Engineer: The target is an Asp23/Gls24 family envelope stress response protein from Nocardiopsis.

Target sequence: MTGLGHAVARDPGGRTDIPPRVVERVAVQALREVPEAGPARSRVVRAWMSGDNVRLRLRITVRYRRSVTGVADRVRSHVRERVEWATGGRVHHVDIEIAELVR

Starting minibinder: QDPEDKGKISFNLELIIEGDEEGDGDDEDANYLPVKTVAPLDPKSKAYKKKYEQFKRLVEAFILIAKTLKKKGKKYKLRYYAVLN

In silico complex, binder last:
Amino acid sequence: MTGLGHAVARDPGGRTDIPPRVVERVAVQALREVPEAGPARSRVVRAWMSGDNVRLRLRITVRYRRSVTGVADRVRSHVRERVEWATGGRVHHVDIEIAELVR
Amino acid sequence: QDPEDKGKISFNLELIIEGDEEGDGDDEDANYLPVKTVAPLDPKSKAYKKKYEQFKRLVEAFILIAKTLKKKGKKYKLRYYAVLN
């Protein structure tokens, strides 16, 4: 039997503590699901959380000769949807940095 | 055990990724990913169903992550369970 023992009762309806690193892993997995996009070599995702609000920054690759803005828009939409689905929170911003075009 | 928590349920989920991590400890490379109920939930409460459904969605998300790890040949332990206080 495990009890957390912390007296943090900001939400009387119960609360699940979702560490930013969990949100980041969900986001990276969602990024890998977008055609013609991929994770950058490093610093792929950062998440900032305030209550139920999430802000994300992604560093991605885009396949050579593809529309960068189109791929970025698909990444933004899919990652937002998947993170909100998994966490129940609201992703109010997704910053996308294009780190590299890849073949 | 806190007497107020008797009969309440806590959800626990964790993914442990095993193996060599050559990275600098970047957050996306973390090898321990826990999610736990902060305060145990009364199964008769209005909030219980909502939190249970959220927990199930998180488990599904972790399963997808684990599939990617398996494709990369990385070993992992994925555990999820409920605790009755």
């Amino acid at each position: 039997m495990t009890g957390l023992g912390h007296a943090v009762a900001r939400d009387p309806g119960g609360r699940t503590d979702i560490p930013p690193r969990v949100v980041e892993r969900v986001a990276v997995q969602a990024l890998r699901e977008v055609p013609e996009a991929g994770p950058a070599r490093s610093r792929v995702v950062r998440a900032w959380m305030s209550g139920d609000n999430v802000r994300l920054r992604l560093r991605i690759t885009v396949r050579y000769r593809r529309s960068v803005t189109g791929v970025a828009d698909r990444v933004r939409s899919h990652v937002r949807e998947r993170v909100e689905w998994a966490t129940g929170g609201r992703v109010h911003h997704v910053d996308i940095e294009i780190a590299e075009l890849v073949r | 055990q806190d007497p107020e928590d008797k009969g309440k349920i806590s959800f626990n989920l964790e993914l442990i990724i095993e193996g060599d991590e050559e990275g600098d400890g970047d957050d996306e490379d973390a090898n321990y990913l826990p999610v736990k109920t902060v305060a145990p939930l009364d199964p008769k409460s209005k909030a219980y169903k909502k939190k249970y459904e959220q927990f199930k969605r998180l488990v599904e998300a972790f399963i997808l992550i684990a599939k990617t790890l398996k494709k990369k040949g990385k070993k992992y332990k994925l555990r999820y369970y409920a605790v009755l206080n």

Analyst: Every structure here, and every gain, loss or tie, is a computed estimate rather than a measurement.

Engineer: The binder's loop residue Glu28 has no lasting contact with the target. If I dropped E28D from the panel, would I miss a better binder?

Analyst: No, it is predicted to bind about the same. Asp28 only grazes the target's Arg25. Shortening a peripheral side chain while keeping its charge probably changes little, and the starting sequence remains the working design.

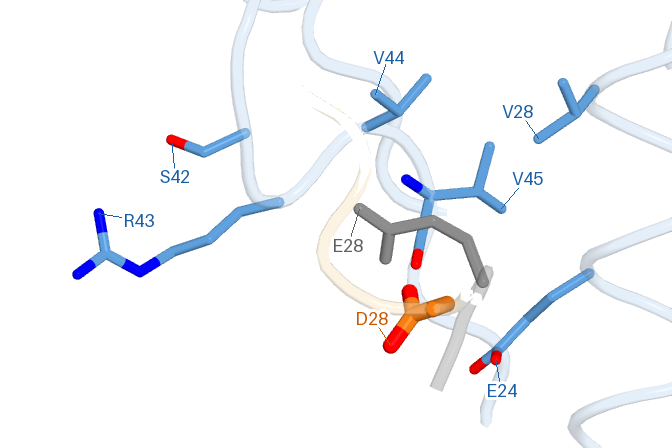
E28D is shown with the old side chain in gray, the new one in orange and target residues, including Glu24 and Arg43, in blue. Throughout, dashed lines are the polar contacts of just the one model drawn; some don't hold up in repeat predictions, and the text doesn't count them.

Engineer: Arg57, on the binder's first helix, rests against the target's Trp85 and hydrogen-bonds to its backbone. Is the effect of R57W on affinity positive, negative or null?

Analyst: Negative, by prediction. The variant has no reliable bound arrangement, so its contacts are unknown. Tryptophan may be unable to reproduce arginine's long reach to that backbone.

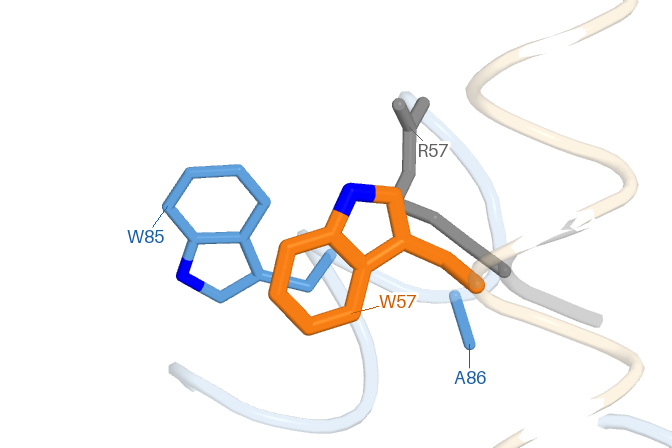
R57W is shown beside the target's Trp85 and Ala86.

Engineer: Next along that helix, Leu58 sits against the target's Ala86. If we introduced L58R, should we expect an improvement?

Analyst: No, expect a large decline. The binder can no longer be placed with confidence, plausibly because a long, charged side chain is costly to bury against a small nonpolar one.

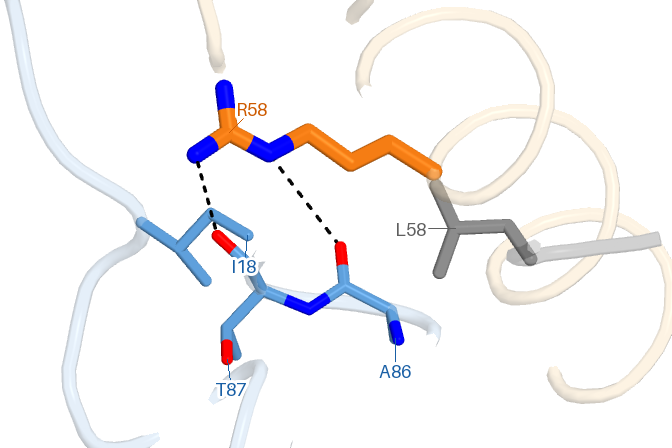
L58R is shown with the target's Ile18, Ala86 and Thr87.

Engineer: Val35, on the binder's second strand, touches the target's Val22. Does V35K favour binding or disfavour it?

Analyst: It strongly disfavours predicted binding, and no trustworthy complex emerges. Two valines shield each other from water, and lysine probably spoils that by bringing in a charge.

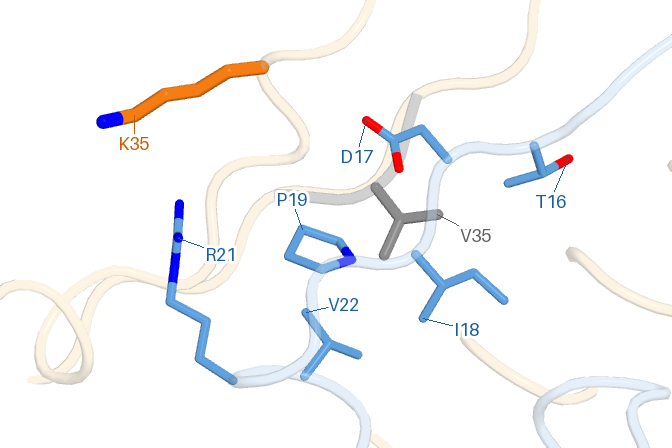
V35K is laid onto the earlier design's pose, near the target's Ile18, Pro19 and Val22.

Engineer: Back at the binder's Arg57, which meets both the side chain and backbone of the target's Trp85, I'm tempted to drop R57L. Would that be a missed gain?

Analyst: No, drop it; predicted binding falls sharply and the placement is uncertain. With both aromatic and aliphatic replacements faring worse, I infer that nonpolar contact cannot substitute for arginine's reach and polar tip.

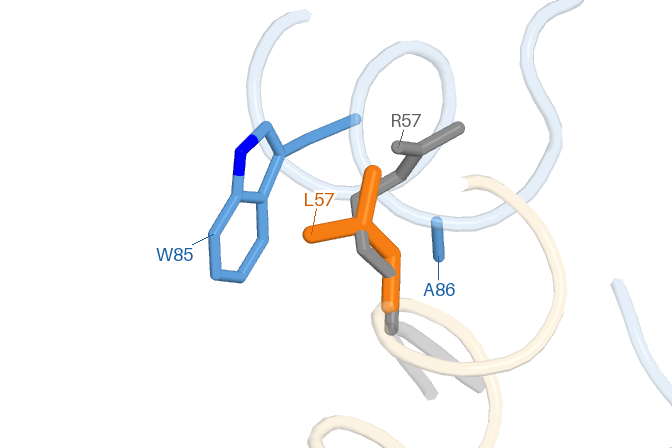
R57L is shown beside the target's Trp85 and Ala86.

Engineer: Lys36, on the binder's second strand, only brushes the target's Arg15, Thr16 and Asp17. Is K36W positive, negative or null?

Analyst: Negative in the predictions, with no dependable docking. Such light contacts don't explain the loss well, though a bulky ring may suit this polar stretch less than flexible lysine does.

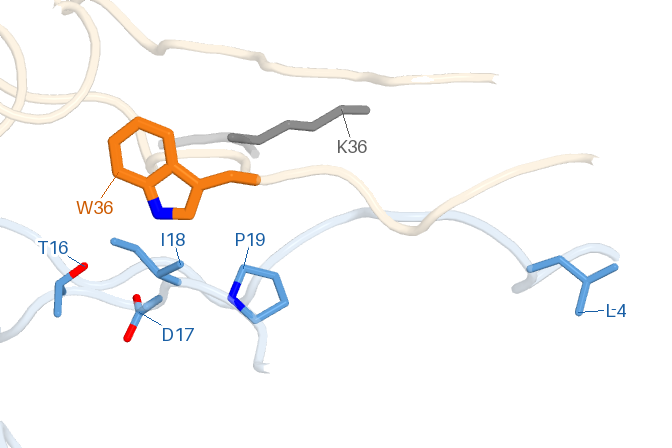
K36W is shown with target residues including Thr16, Asp17 and Ile18.

Engineer: Its binder neighbour Thr37 lightly touches the target's Arg15 and Thr16. Should we expect T37Q to improve things?

Analyst: No, expect no meaningful change. Gln37 hydrogen-bonds to the target's Thr16. The binder shifts, bringing its Pro34 onto the target's Pro19 and taking its Asp26 off the target's Arg43. These changes may cancel, and the edit isn't kept.

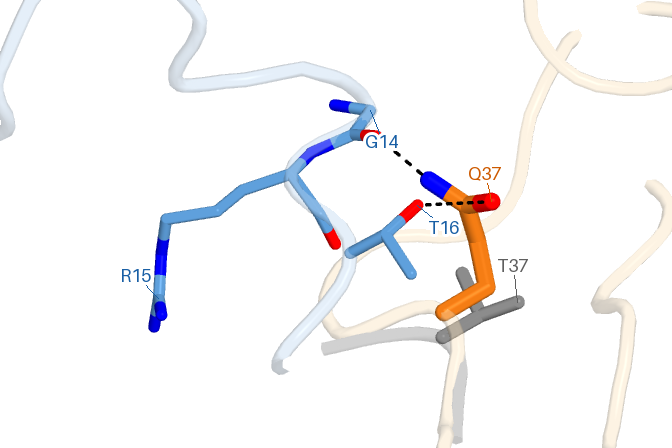
T37Q is shown with the target's Gly14, Arg15 and Thr16.

Engineer: Returning to the binder's Val35, against the target's Val22, does V35F favour binding or disfavour it?

Analyst: Neither, the predictions suggest, so valine stays. Phe35 lies against the target's Thr16, Asp17 and Ile18. The shifted binder gains backbone hydrogen bonds to the target's Gly13 and Arg15, but loses contacts with Val26 and Arg43. This position apparently tolerates nonpolar bulk much better than lysine's charge.

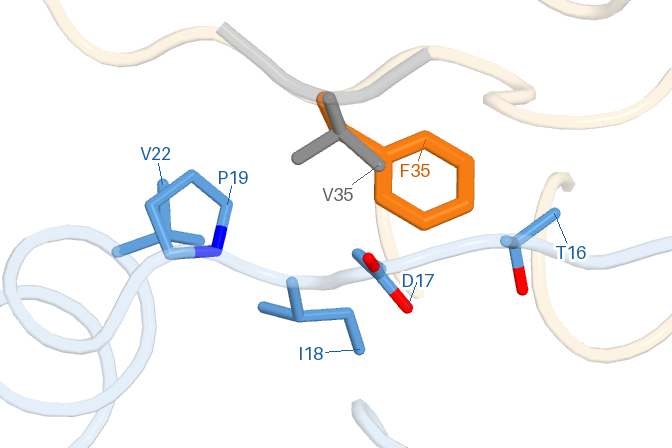
V35F is shown with target residues including Thr16, Asp17, Ile18 and Val22.

Engineer: The binder's Phe62 also reaches the target's Val22, from the first helix. Would leaving out F62V mean missing a better binder?

Analyst: No, leave it out; computed binding declines and no convincing complex forms. Valine is still nonpolar, but probably too short to fill the space the ring occupies.

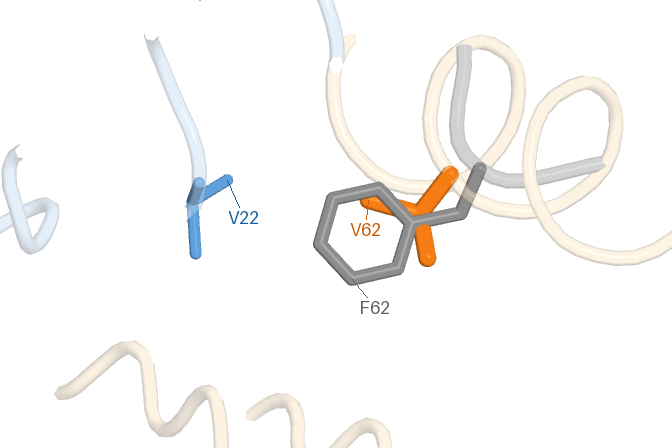
F62V is shown beside the target's Val22.

Engineer: Ile65, on the same binder helix, nestles against the target's Arg25, Val26 and Gln29. Is the effect of I65D positive, negative or null?

Analyst: Strongly negative, as modelled, and the binder's position becomes uncertain. Aspartate could in principle pair with the target's Arg25, but losing nonpolar contact and placing a charge beside Val26 probably costs more.

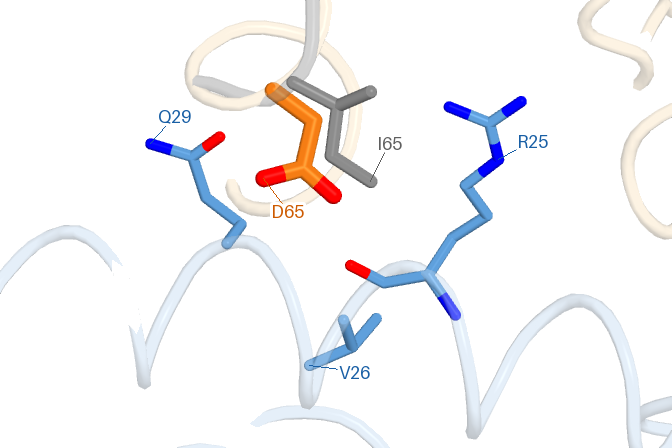
I65D is laid onto the earlier design's pose, with the target's Arg25, Val26 and Gln29.

Engineer: If we introduced the opposite charge with I65K, facing those same target residues, should we expect an improvement?

Analyst: No, expect another steep decline, again without a credible placement. Since both charges fare badly, this site seems to need a nonpolar side chain, despite the polar tips of the target's Arg25 and Gln29.

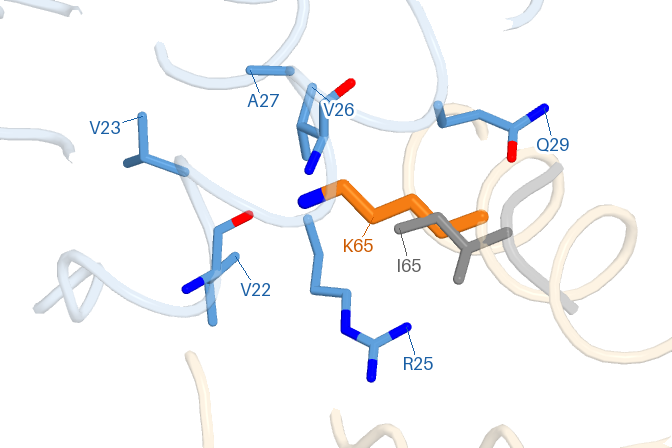
I65K is laid onto the earlier design's pose, near the target's Arg25, Val26 and Gln29.

Engineer: Glu60, also on the binder's first helix, leans on the target's Trp85. Does E60L favour binding or disfavour it?

Analyst: It greatly favours predicted binding, and this variant becomes the working design. Leu60 still meets Trp85, and is probably a better partner for its ring than a charged glutamate. The binder also shifts: its Thr37 hydrogen-bonds to the target's Thr16, and its Ala39 touches the target's Gly14 and pairs backbones with Arg15. The binder's Gln54 loses its hydrogen bond to the backbone of the target's Thr87.

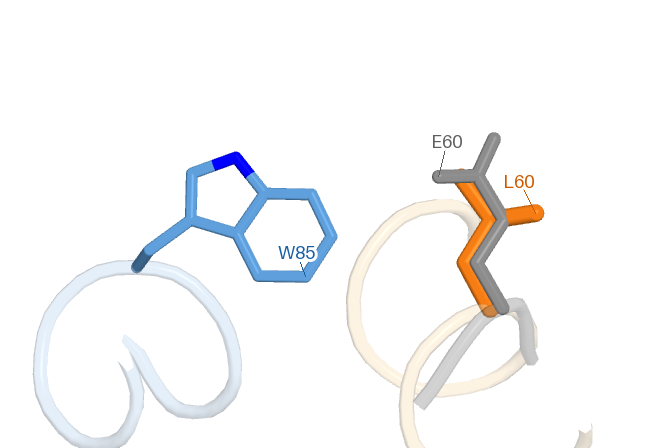
E60L is shown beside the target's Trp85.

Engineer: The binder's loop residue Asp29 has no consistent partner on the target. With E60L in place, would dropping D29N cost us a better binder?

Analyst: No, drop it; binding is expected to weaken. Asn29 makes a backbone hydrogen bond to the target's Arg21, but the binder's Thr37 and Lys51 lose contact with the target's Thr16 and Gly13, respectively. Those losses may outweigh the new bond.

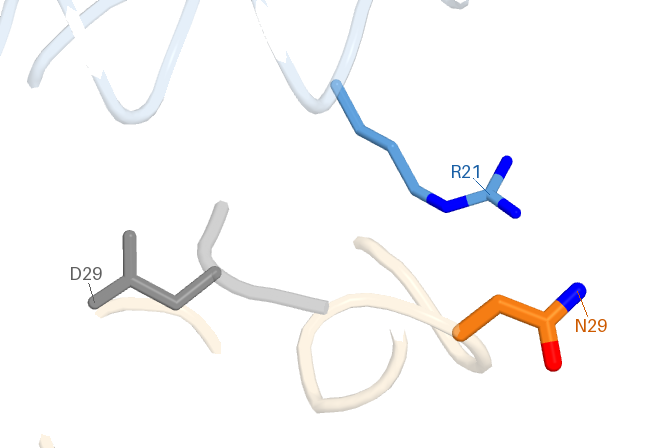
D29N is shown near the target's Arg21, with the old binder laid onto the new pose.

Engineer: Thr68, on the binder's first helix, hydrogen-bonds to the target's Gln29. Is T68I positive, negative or null for affinity?

Analyst: Negative, by a wide predicted margin. Ile68 still touches Gln29 but has no hydroxyl to bond with it. That suggests the polar interaction matters here, and nonpolar contact cannot replace it.

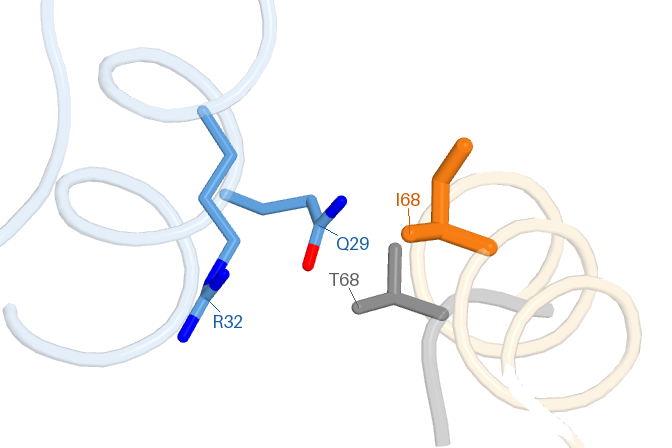
T68I is shown with the target's Gln29 and Arg32.

Engineer: Tyr32, on the binder's second strand, hydrogen-bonds through its backbone to the target's Arg21. If we introduced Y32I, should the binder improve?

Analyst: Yes, improvement is expected, and Y32I joins E60L in the working design. Ile32 keeps the backbone bond while the binder resettles. Its Asp5 gains a salt bridge to the target's Arg15, and its Pro34 meets the target's Pro19. However, its Lys36 nears the like-charged Arg15, its Val38 leaves the target's Asp17, and its Ala39 leaves the target's Gly14 and Arg15. Isoleucine's preference for strands may help, but these mixed changes don't establish a cause.

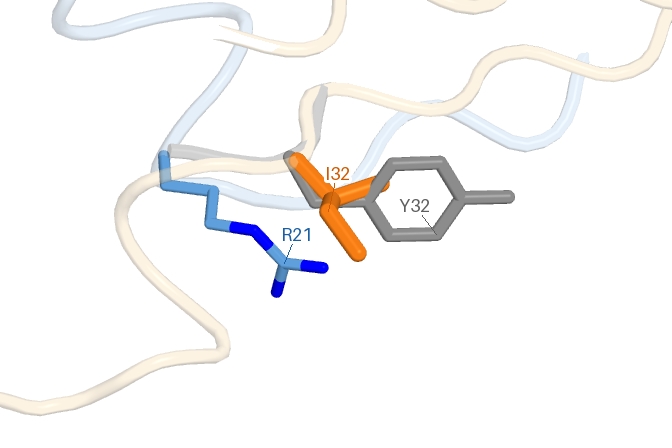
Y32I is shown beside the target's Arg21.

Engineer: Gly23 sits in a binder loop, with no persistent target contact. Does G23A favour binding or disfavour it?

Analyst: It disfavours binding in the predictions, so glycine stays. Ala23 finds no partner either, yet the binder shifts and the contact changes that came with Y32I reverse, including the salt bridge to the target's Arg15. Glycine may allow a loop shape that alanine resists.

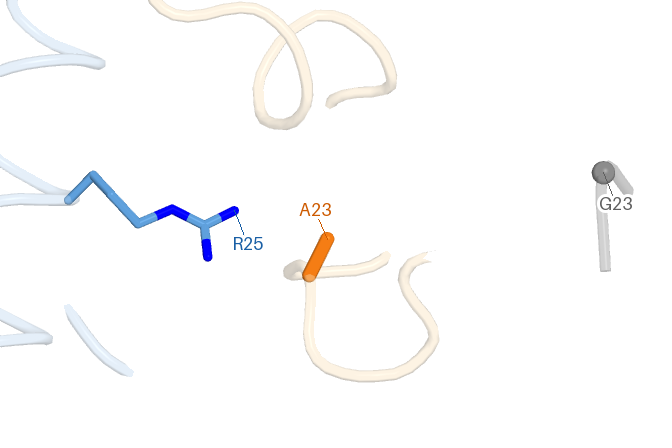
G23A is shown near the target's Arg25, with the old binder laid onto the new pose.

Engineer: Asn12, on the binder's first strand, also lacks a stable target contact. Would I miss a gain by skipping N12F?

Analyst: No, predicted binding is about the same, so it isn't adopted. Phe12 doesn't engage the target either, which probably explains the tolerance. The binder's Lys51 loses a salt bridge to the target's Asp11, at little apparent cost.

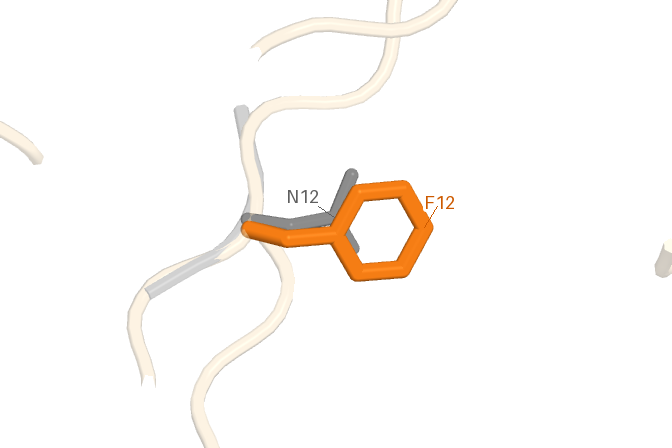
N12F is shown with no target residue close enough to draw.

Engineer: Pro34, on the binder's second strand, rests on the target's Pro19. Is the effect of P34Y positive, negative or null?

Analyst: Null, as computed, and proline stays. Tyr34 only skims the target's Asp17, Pro19 and Val22, and the binder's Lys51 again loses its bridge to the target's Asp11. Neither that bridge nor the snug proline contact seems essential.

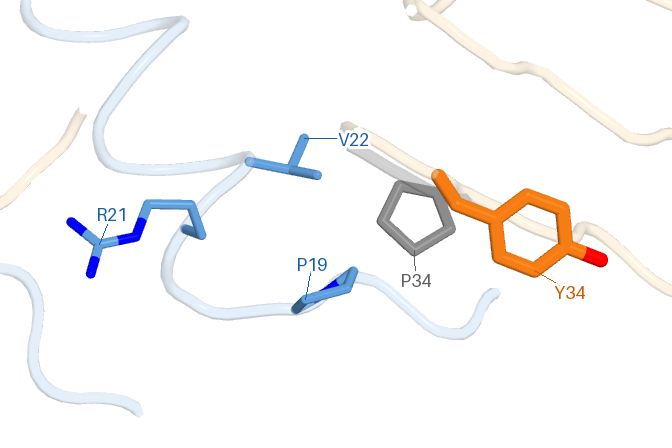
P34Y is shown with the target's Pro19, Arg21 and Val22.

Engineer: Which design comes out best overall?

Analyst: The one carrying E60L+Y32I. It is predicted to bind far better than the start, and its interface is modelled with confidence.

Final design: QDPEDKGKISFNLELIIEGDEEGDGDDEDANILPVKTVAPLDPKSKAYKKKYEQFKRLVLAFILIAKTLKKKGKKYKLRYYAVLN

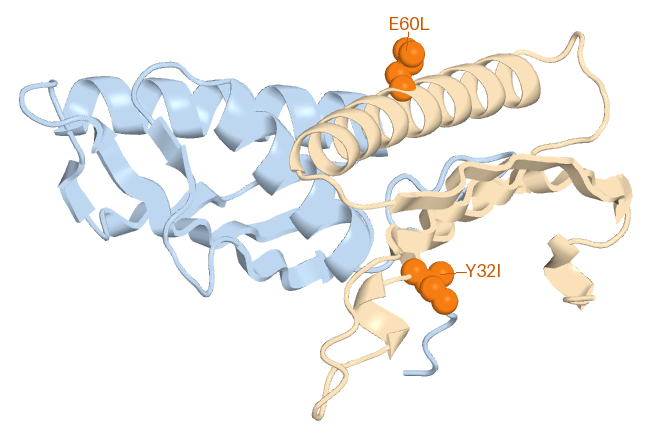
The whole final complex is shown with the target in pale blue, the binder in pale orange and the E60L+Y32I side chains as orange spheres.

Engineer: So what does this target want from a binder?

Analyst: The predictions favour a helix and a strand that together present a nonpolar face. On the helix, the binder's Leu58 meets the target's Ile18 and Ala86, its Leu60 meets Trp85, its large Phe62 covers Val22, and its Ile65 fits against Arg25, Val26 and Gln29. On the strand, the binder's Leu33 and Val35 also cover the target's Val22, and isoleucine is preferred to tyrosine at position 32.

Around that face, they favour particular polar residues: the binder's Thr68 bonding to the target's Gln29, and its long Arg57 beside the target's Trp85. The binder's Lys36 and Val38 add backbone pairing with the target's Asp17 and Arg15, respectively.

They argue against charges at binder positions 35, 58 and 65, shrinking Phe62, and hydrophobic replacements for Arg57 or Thr68. Tryptophan at 36 and the loop edits G23A and D29N are also disfavoured, so a binder residue with little direct contact is not automatically free to change.